The target was a bacterial DUF86 domain-containing protein.

Target sequence: MTGALADLPLKNKRQFLKNRHNIAAAESYLRRSLEALFDIGRHILAKSFGFPATEYKEIARGLQDKKILNEEEAELMRKMAGYRNRMVHFYHEITPEELHEICLNHLDEINLLLDRMLHSIGKKE

Starting nanobody, numbered sequentially along its chain: DVQLVESGGGLVQAGGSLRLSCAASGFTVRTAYLYWGRQAPGKGREWVSGIVPFSLLIAYASSVKGRFTISRDNAKNTLYLQMNNLKPEDTALYYCARLVLRGDGRIYWGQGTQVTVSS

Structure prediction before any mutation:
């Protein structure tokens, strides 16, 4: 379960959508969570493999190339890059309904990616 | 200097609970990337749980999900791991660690605290 997003009434779609605070909080939490996920990925590539990626698509590709993520996991990470890009660069392209769907149904994918990356960096040295 | 000091380990029977603490100095836990790892006798290290700045993401290894809870107390600058329903396979030396993503990119480790779970 993702941390700050767990405080939102995600199970009750009607309740979630009725309150603009839920929508604003979910957008902020999701965007910042995705940024944190990619910061970790960028760190792994730069520090452990000498591959300084700048764009999120490069990070997903690099993690696949270095065998941190398999093909399916890399595709998930590319999908997450797409969500973040839409939230930052394409103002209003994500509807409250789509935001709710992402938070309800795709947080497990974010957790999976974090698991894979933490596995890679949990070793001493 | 960055320091991480773990405490709260001990001997406990299966099904029991322990809370591990990691007192941090030299940095602020609220804005840090932090995690717990463990190393069982004769085994490699594995990650247990991680938390990103402001608790935006919290993750657990599948083996501990639902039983362990990571948290932080920003006023005490301390990271916690609440361990419930402990099993013999949870026996390990538990470490907290700080991942520095900007700057030197180092991982700072504590010395660890021993958790032993008897059947």
């Amino acid at each position: 379960m993702t941390g700050a997003l767990a405080d939102l009434p995600l199970k009750n779609k009607r309740q979630f959508l009725k309150n603009r605070h839920n929508i604003a909080a979910a957008e902020s939490y999701l965007r910042r969570s995705l940024e944190a996920l990619f910061d970790i990925g960028r760190h792994i590539l730069a520090k452990s493999f000498g591959f300084p990626a700048t764009e999120y698509k490069e990070i997903a590709r690099g993690l696949q190339d270095k065998k941190i993520l398999n093909e399916e996991e890399a595709e998930l990470m590319r999908k997450m890059a797409g969500y973040r890009n839409r939230m930052v660069h394409f103002y209003h392209e994500i509807t409250p309904e789509e935001l709710h769907e992402i938070c309800l149904n795709h947080l497990d994918e974010i957790n999976l990616l974090l698991d894979r990356m933490l596995h890679s960096i949990g070793k001493k040295e | 200097d960055v320091q991480l000091v773990e405490s709260g380990g001990g001997l406990v029977q299966a099904g029991g609970s322990l809370r591990l603490s990691c007192a941090a100095s030299g940095f602020t836990v609220r804005t840090a990337y932090l995690y717990w790892g463990r190393q069982a006798p004769g085994k490699g290290r594995e990650w247990v749980s991680g938390i990103v700045p402001f608790s935006l993401l919290i993750a657990y290894a599948s083996s501990v999900k639902g039983r362990f809870t990571i948290s932080r107390d920003n006023a005490k600058n301390t990271l916690y791991l609440q361990m419930n329903n402990l099993k013999p396979e949870d026996t390990a030396l538990y470490y907290c660690a700080r991942l520095v993503l900007r700057g030197d990119g180092r991982i700072y480790w504590g010395q660890g605290t021993q958790v032993t779970v008897s059947s």

All structures and changes in binding described here came from computation, not from experiment.

## Candidate 1: L56V+L99S+G105S

In the starting binder, Leu56 of CDR2 lay against target Tyr29 and Arg32 and made a backbone hydrogen bond to Ser33. In CDR3, Leu99 touched target His43, while Gly105 grazed His43 and Lys47. Together, the edits were predicted to impair binding severely. No reliable complex emerged; trimming two leucines may have removed useful nonpolar surface, but no single edit could be blamed.

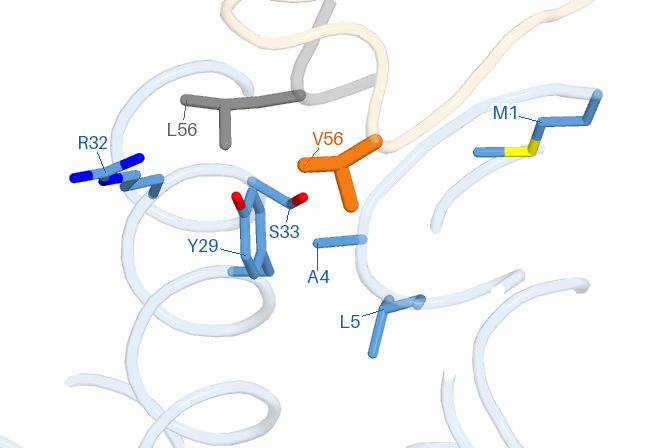
L56V is shown near target Tyr29, Arg32 and Ser33, with the old side chain gray, the new one orange and target residues blue. These views use one predicted model apiece and draw its polar contacts as dashes; some don't hold up in repeat predictions, and the text doesn't count them.

## Candidate 2: F54Q+L57K+L101S

Binder Phe54 brushed target Arg32, Leu57 rested on target Ser33, Ile110 and Leu114, and Leu101 met target Asp39, Ile40 and His43. Predicted binding was greatly impaired, and the binder could not be placed with confidence. Putting a charge and a small polar group beside hydrophobic target residues was a plausible cause.

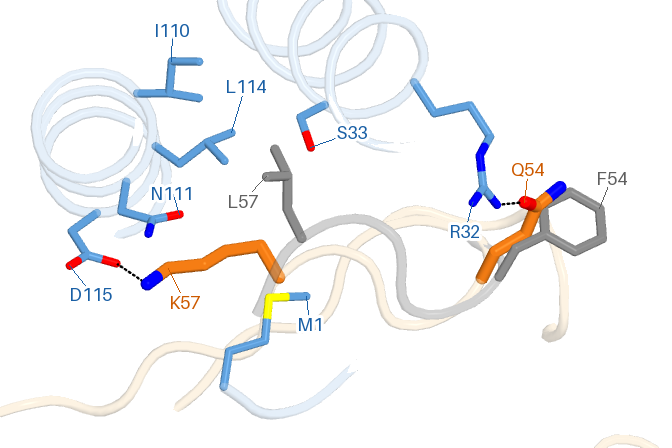
L57K and F54Q are shown with target residues including Arg32, Ser33, Ile110 and Leu114.

## Candidate 3: S55L

The backbone of binder Ser55 was hydrogen-bonded to that of target Ala4. Leucine here was predicted to impair binding, so the starting design remained the parent sequence. The modelled complex was too uncertain to show why, although an exposed loop position might prefer a polar side chain.

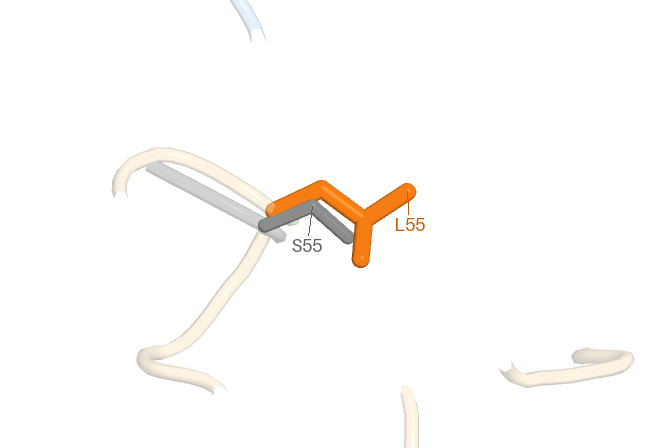
S55L is shown with no target residue close enough to draw.

## Candidate 4: Y33F+S55D+I107T

Tyr33 of CDR1 touched target Ala36 and Ile40, binder Ser55 bonded to target Ala4, and binder Ile107 just reached target Ile121. This combination was predicted to improve binding and became the parent sequence. Phe33 lay against target Ile40 and Leu118, Asp55 kept the backbone bond, and Thr107 had no stable contact. Framework Trp47 gained a hydrogen bond to target His119. Losing the tyrosine hydroxyl probably suited the nonpolar patch, though this candidate alone could not establish that.

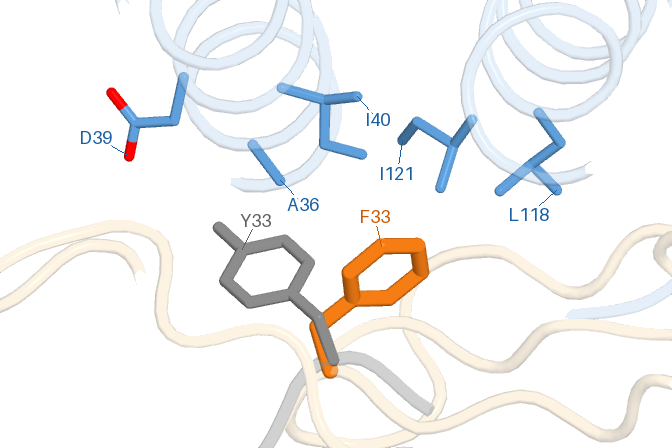
Y33F is shown near target Ala36, Ile40 and Leu118.

## Candidate 5: G105A

Binder Gly105 sat at the edge of target His43 and Lys47. Adding a methyl group left predicted binding essentially unchanged, and the edit was not kept. Ala105 made a backbone hydrogen bond to target Lys47 while binder Trp47 lost its bond to target His119, perhaps an even exchange.

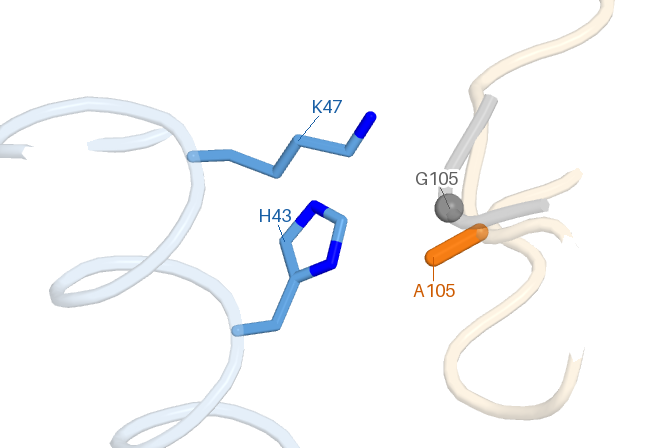
G105A is shown beside target His43 and Lys47.

## Candidate 6: L34M

Leu34 of CDR1 had no lasting contact with the target. Methionine was predicted to improve binding and was carried forward. It made no stable contact either, so the interface did not explain the gain.

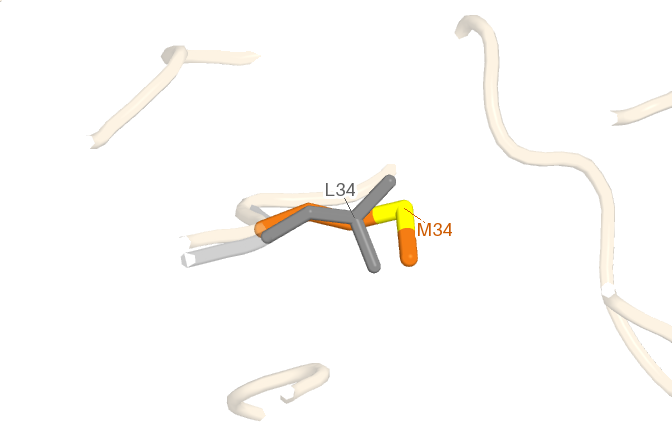
L34M is shown with no target residue within drawing range.

## Candidate 7: V52F+F54E+G105A

All three binder residues made only glancing contacts: Val52 with target Ala36, Ile40 and Leu114, Phe54 with target Arg32, and Gly105 with target His43 and Lys47. Predicted binding improved, giving a new parent sequence. Phe52 settled against target Ser33, Ala36 and Leu114, whereas Glu54 and Ala105 stayed peripheral. Framework Arg45 reached target Gly122 and Trp47 bonded to target Asp115, although some other contacts were lost. The larger ring at 52 plausibly filled space that valine had left empty, but its contribution was not isolated.

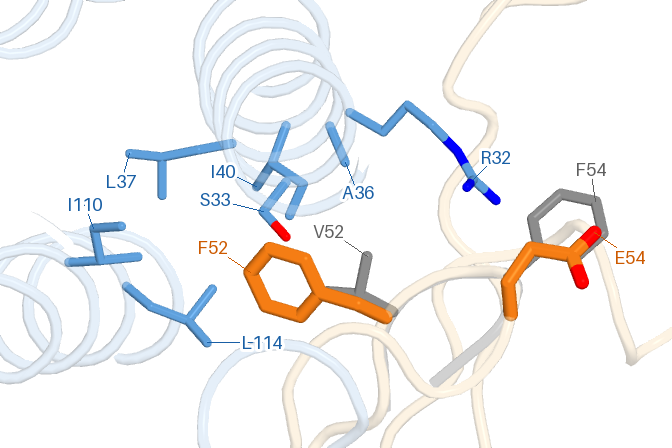
V52F and F54E are shown with target residues including Arg32, Ser33, Ala36 and Leu114.

## Candidate 8: A105T

Binder Ala105 lightly touched target His43 and Lys47. Threonine made no appreciable difference to predicted binding, and alanine stayed. Thr105 formed a backbone hydrogen bond to target His43, but bonds at the rim compete with water and may add little.

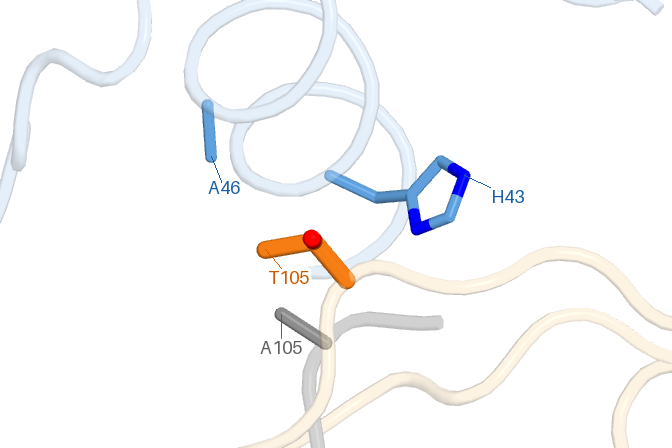
A105T is shown beside target His43 and Ala46.

## Candidate 9: L56V+L99F+R106G

Binder Leu56 paired with the backbone of target Ala4 and Leu5 and leaned on Tyr29 and Arg32. Binder Leu99 touched target Ile40, His43 and Ile121, and Arg106 skimmed target His43 and Lys47. The edits were predicted to impair binding sharply. Val56 kept the backbone bonds but lost target Arg32, Phe99 added target Leu118, and Gly106 scarcely met target His43. Shorter reach at 56, crowding at 99 or a looser CDR3 could each have contributed.

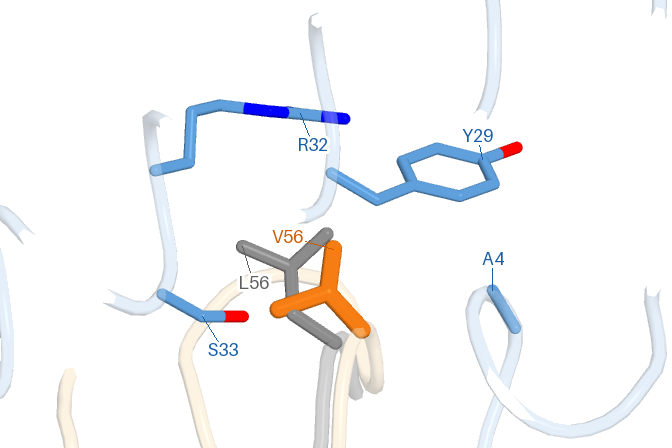
L56V is shown with target Ala4, Tyr29, Arg32 and Ser33.

## Candidate 10: F52H

The ring of binder Phe52 covered target Ser33, Ala36 and Leu114. With histidine, predicted binding was severely impaired, and no dependable arrangement of the complex was found. Histidine is also aromatic, but its smaller, polar ring probably matched this largely nonpolar surface poorly.

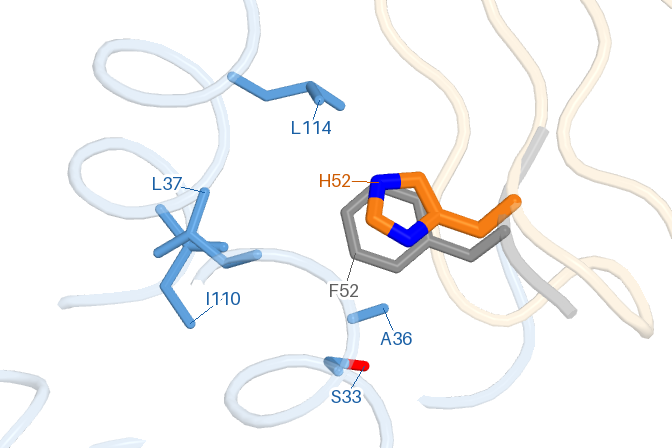
F52H is shown among target Ser33, Ala36, Leu37, Ile110 and Leu114.

## Candidate 11: E54F+I58T+R102N

Binder Glu54 and Arg102 grazed target Arg32 and Asp39, respectively, and binder Ile58 shared a backbone hydrogen bond with target Thr2. Binding was predicted to stay about level, so the parent sequence stood. Thr58 added hydrogen bonds and packing with Thr2, Phe54 remained marginal, and Asn102 had no stable contact. Binder Leu99 lost target Ile40 and Ile121, which may have offset the polar gains.

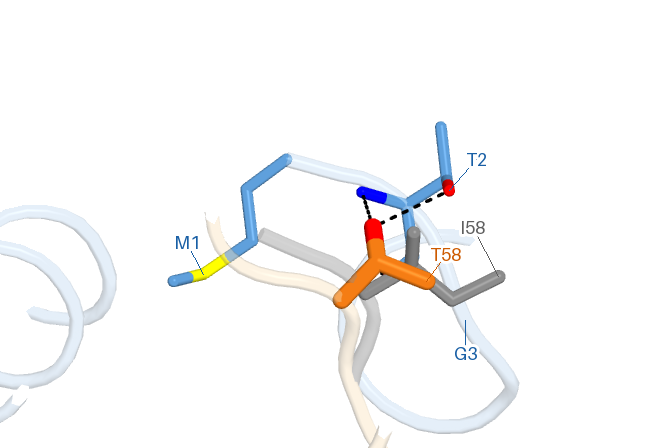
I58T is shown beside target Met1, Thr2 and Gly3.

## Candidate 12: F33Y

Binder Phe33 nestled against target Ile40, Leu114 and Leu118. Restoring the original tyrosine was predicted to impair binding greatly. Tyr33 retained only Leu118 of those partners, and binder Trp47 lost its hydrogen bond to target Asp115. Because only a hydroxyl had been added, the likely cause was the cost of fitting a polar group among aliphatic side chains. This supported a role for Y33F in candidate 4.

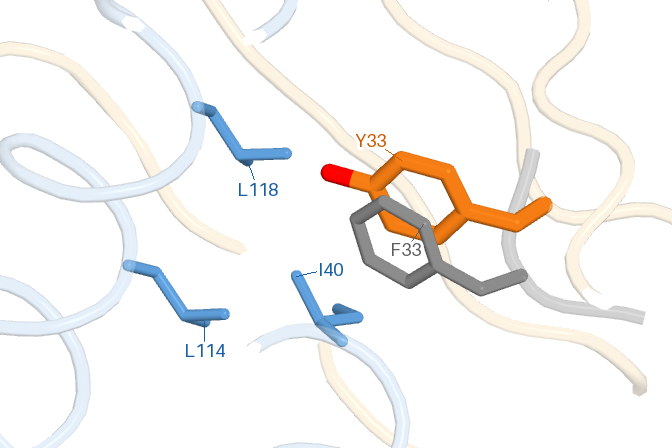
F33Y is shown with target Ile40, Leu114 and Leu118.

## Candidate 13: T107R

In the current parent sequence, Thr107 of CDR3 was hydrogen-bonded to target His43. Arginine was predicted to improve binding and was adopted. It bonded to target His43 and Ser48 and lay along His43, Lys47 and Ile121, while binder Phe52 gained target Leu37. Arginine's length probably let its hydrocarbon stem pack while its polar tip reached an additional partner.

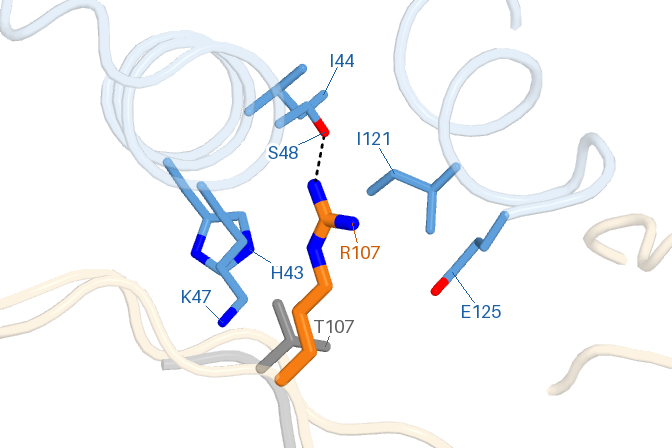
T107R is shown with target residues including His43, Lys47, Ser48 and Ile121.

## Candidate 14: F52V+E54G+I58T

Binder Phe52 touched target Ser33, Ala36, Leu37 and Leu114, Glu54 brushed target Arg32, and Ile58 held target Thr2 and Gly3. A large impairment of binding was predicted. Val52 hardly reached target Ala36 and Leu114, Gly54 had no stable contact, and Thr58 left the target's N-terminus. Since I58T had been tolerated in candidate 11, losing the ring at 52 was the likelier cause, though glycine could also have loosened CDR2.

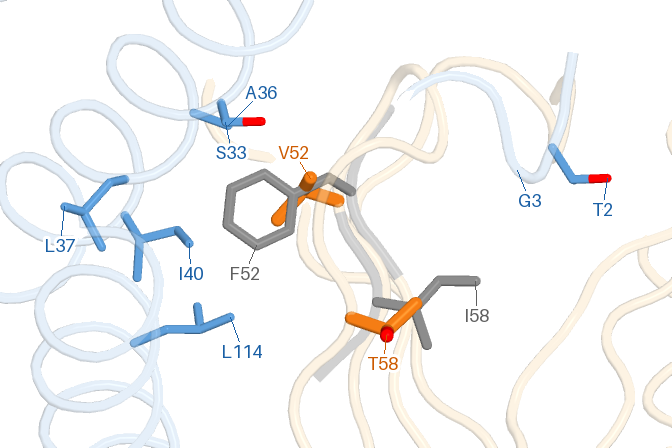
F52V and I58T are shown with target residues including Thr2, Gly3, Ala36 and Leu114.

## Candidate 15: L57Q

Binder Leu57 sat among target Met1, Leu5, Ser33 and Ile110. Glutamine was predicted to impair binding heavily and was discarded. Gln57 hydrogen-bonded to Ser33 but lost the nonpolar partners, and binder Leu56 lost its backbone bonds to target Ala4 and Leu5. Leucine had probably anchored a hydrophobic cluster that held the target's N-terminus against CDR2.

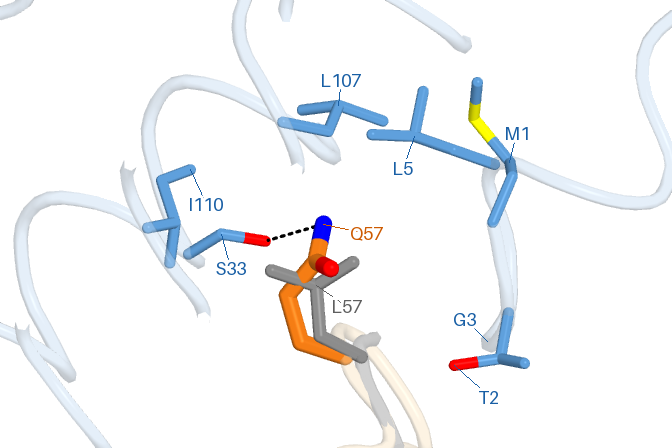
L57Q is shown with target residues including Met1, Leu5, Ser33 and Ile110.

## The resulting design

Candidate 13 was the best overall. It carried Y33F+L34M+V52F+F54E+S55D+G105A+I107R, had a confidently modelled interface, and was predicted to bind far better than the starting nanobody.

Final sequence: DVQLVESGGGLVQAGGSLRLSCAASGFTVRTAFMYWGRQAPGKGREWVSGIFPEDLLIAYASSVKGRFTISRDNAKNTLYLQMNNLKPEDTALYYCARLVLRGDARRYWGQGTQVTVSS

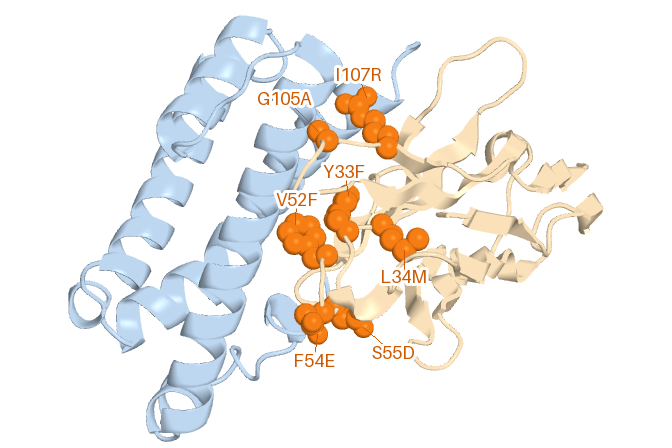
The final complex is shown with the target pale blue, the binder pale orange and side chains that differ from the start as orange spheres.

The predictions favored a hydrophobic center on the binder: Phe33 against target Ile40, Leu114 and Leu118, Phe52 against target Ala36, Leu37 and Leu114, and Leu57 against target Met1, Leu5 and Ile110. Around it, binder residues 55, 56 and 58 paired with the target's N-terminal backbone, framework Trp47 engaged target Asp115 and Leu118, and the long, polar Arg107 reached target His43 and Ser48. Binder Met34 was favored for no evident reason. Leucines at 56, 99 and 101 seemed worth keeping, although they were changed only in combinations.

The predictions disfavored polar groups at binder positions 33, 52 and 57, leucine at 55, and probably a small side chain at 52. Extra hydrogen bonds at 58 or 105 brought no clear gain, so preserving the close nonpolar fit mattered more to predicted binding than adding bonds at those positions.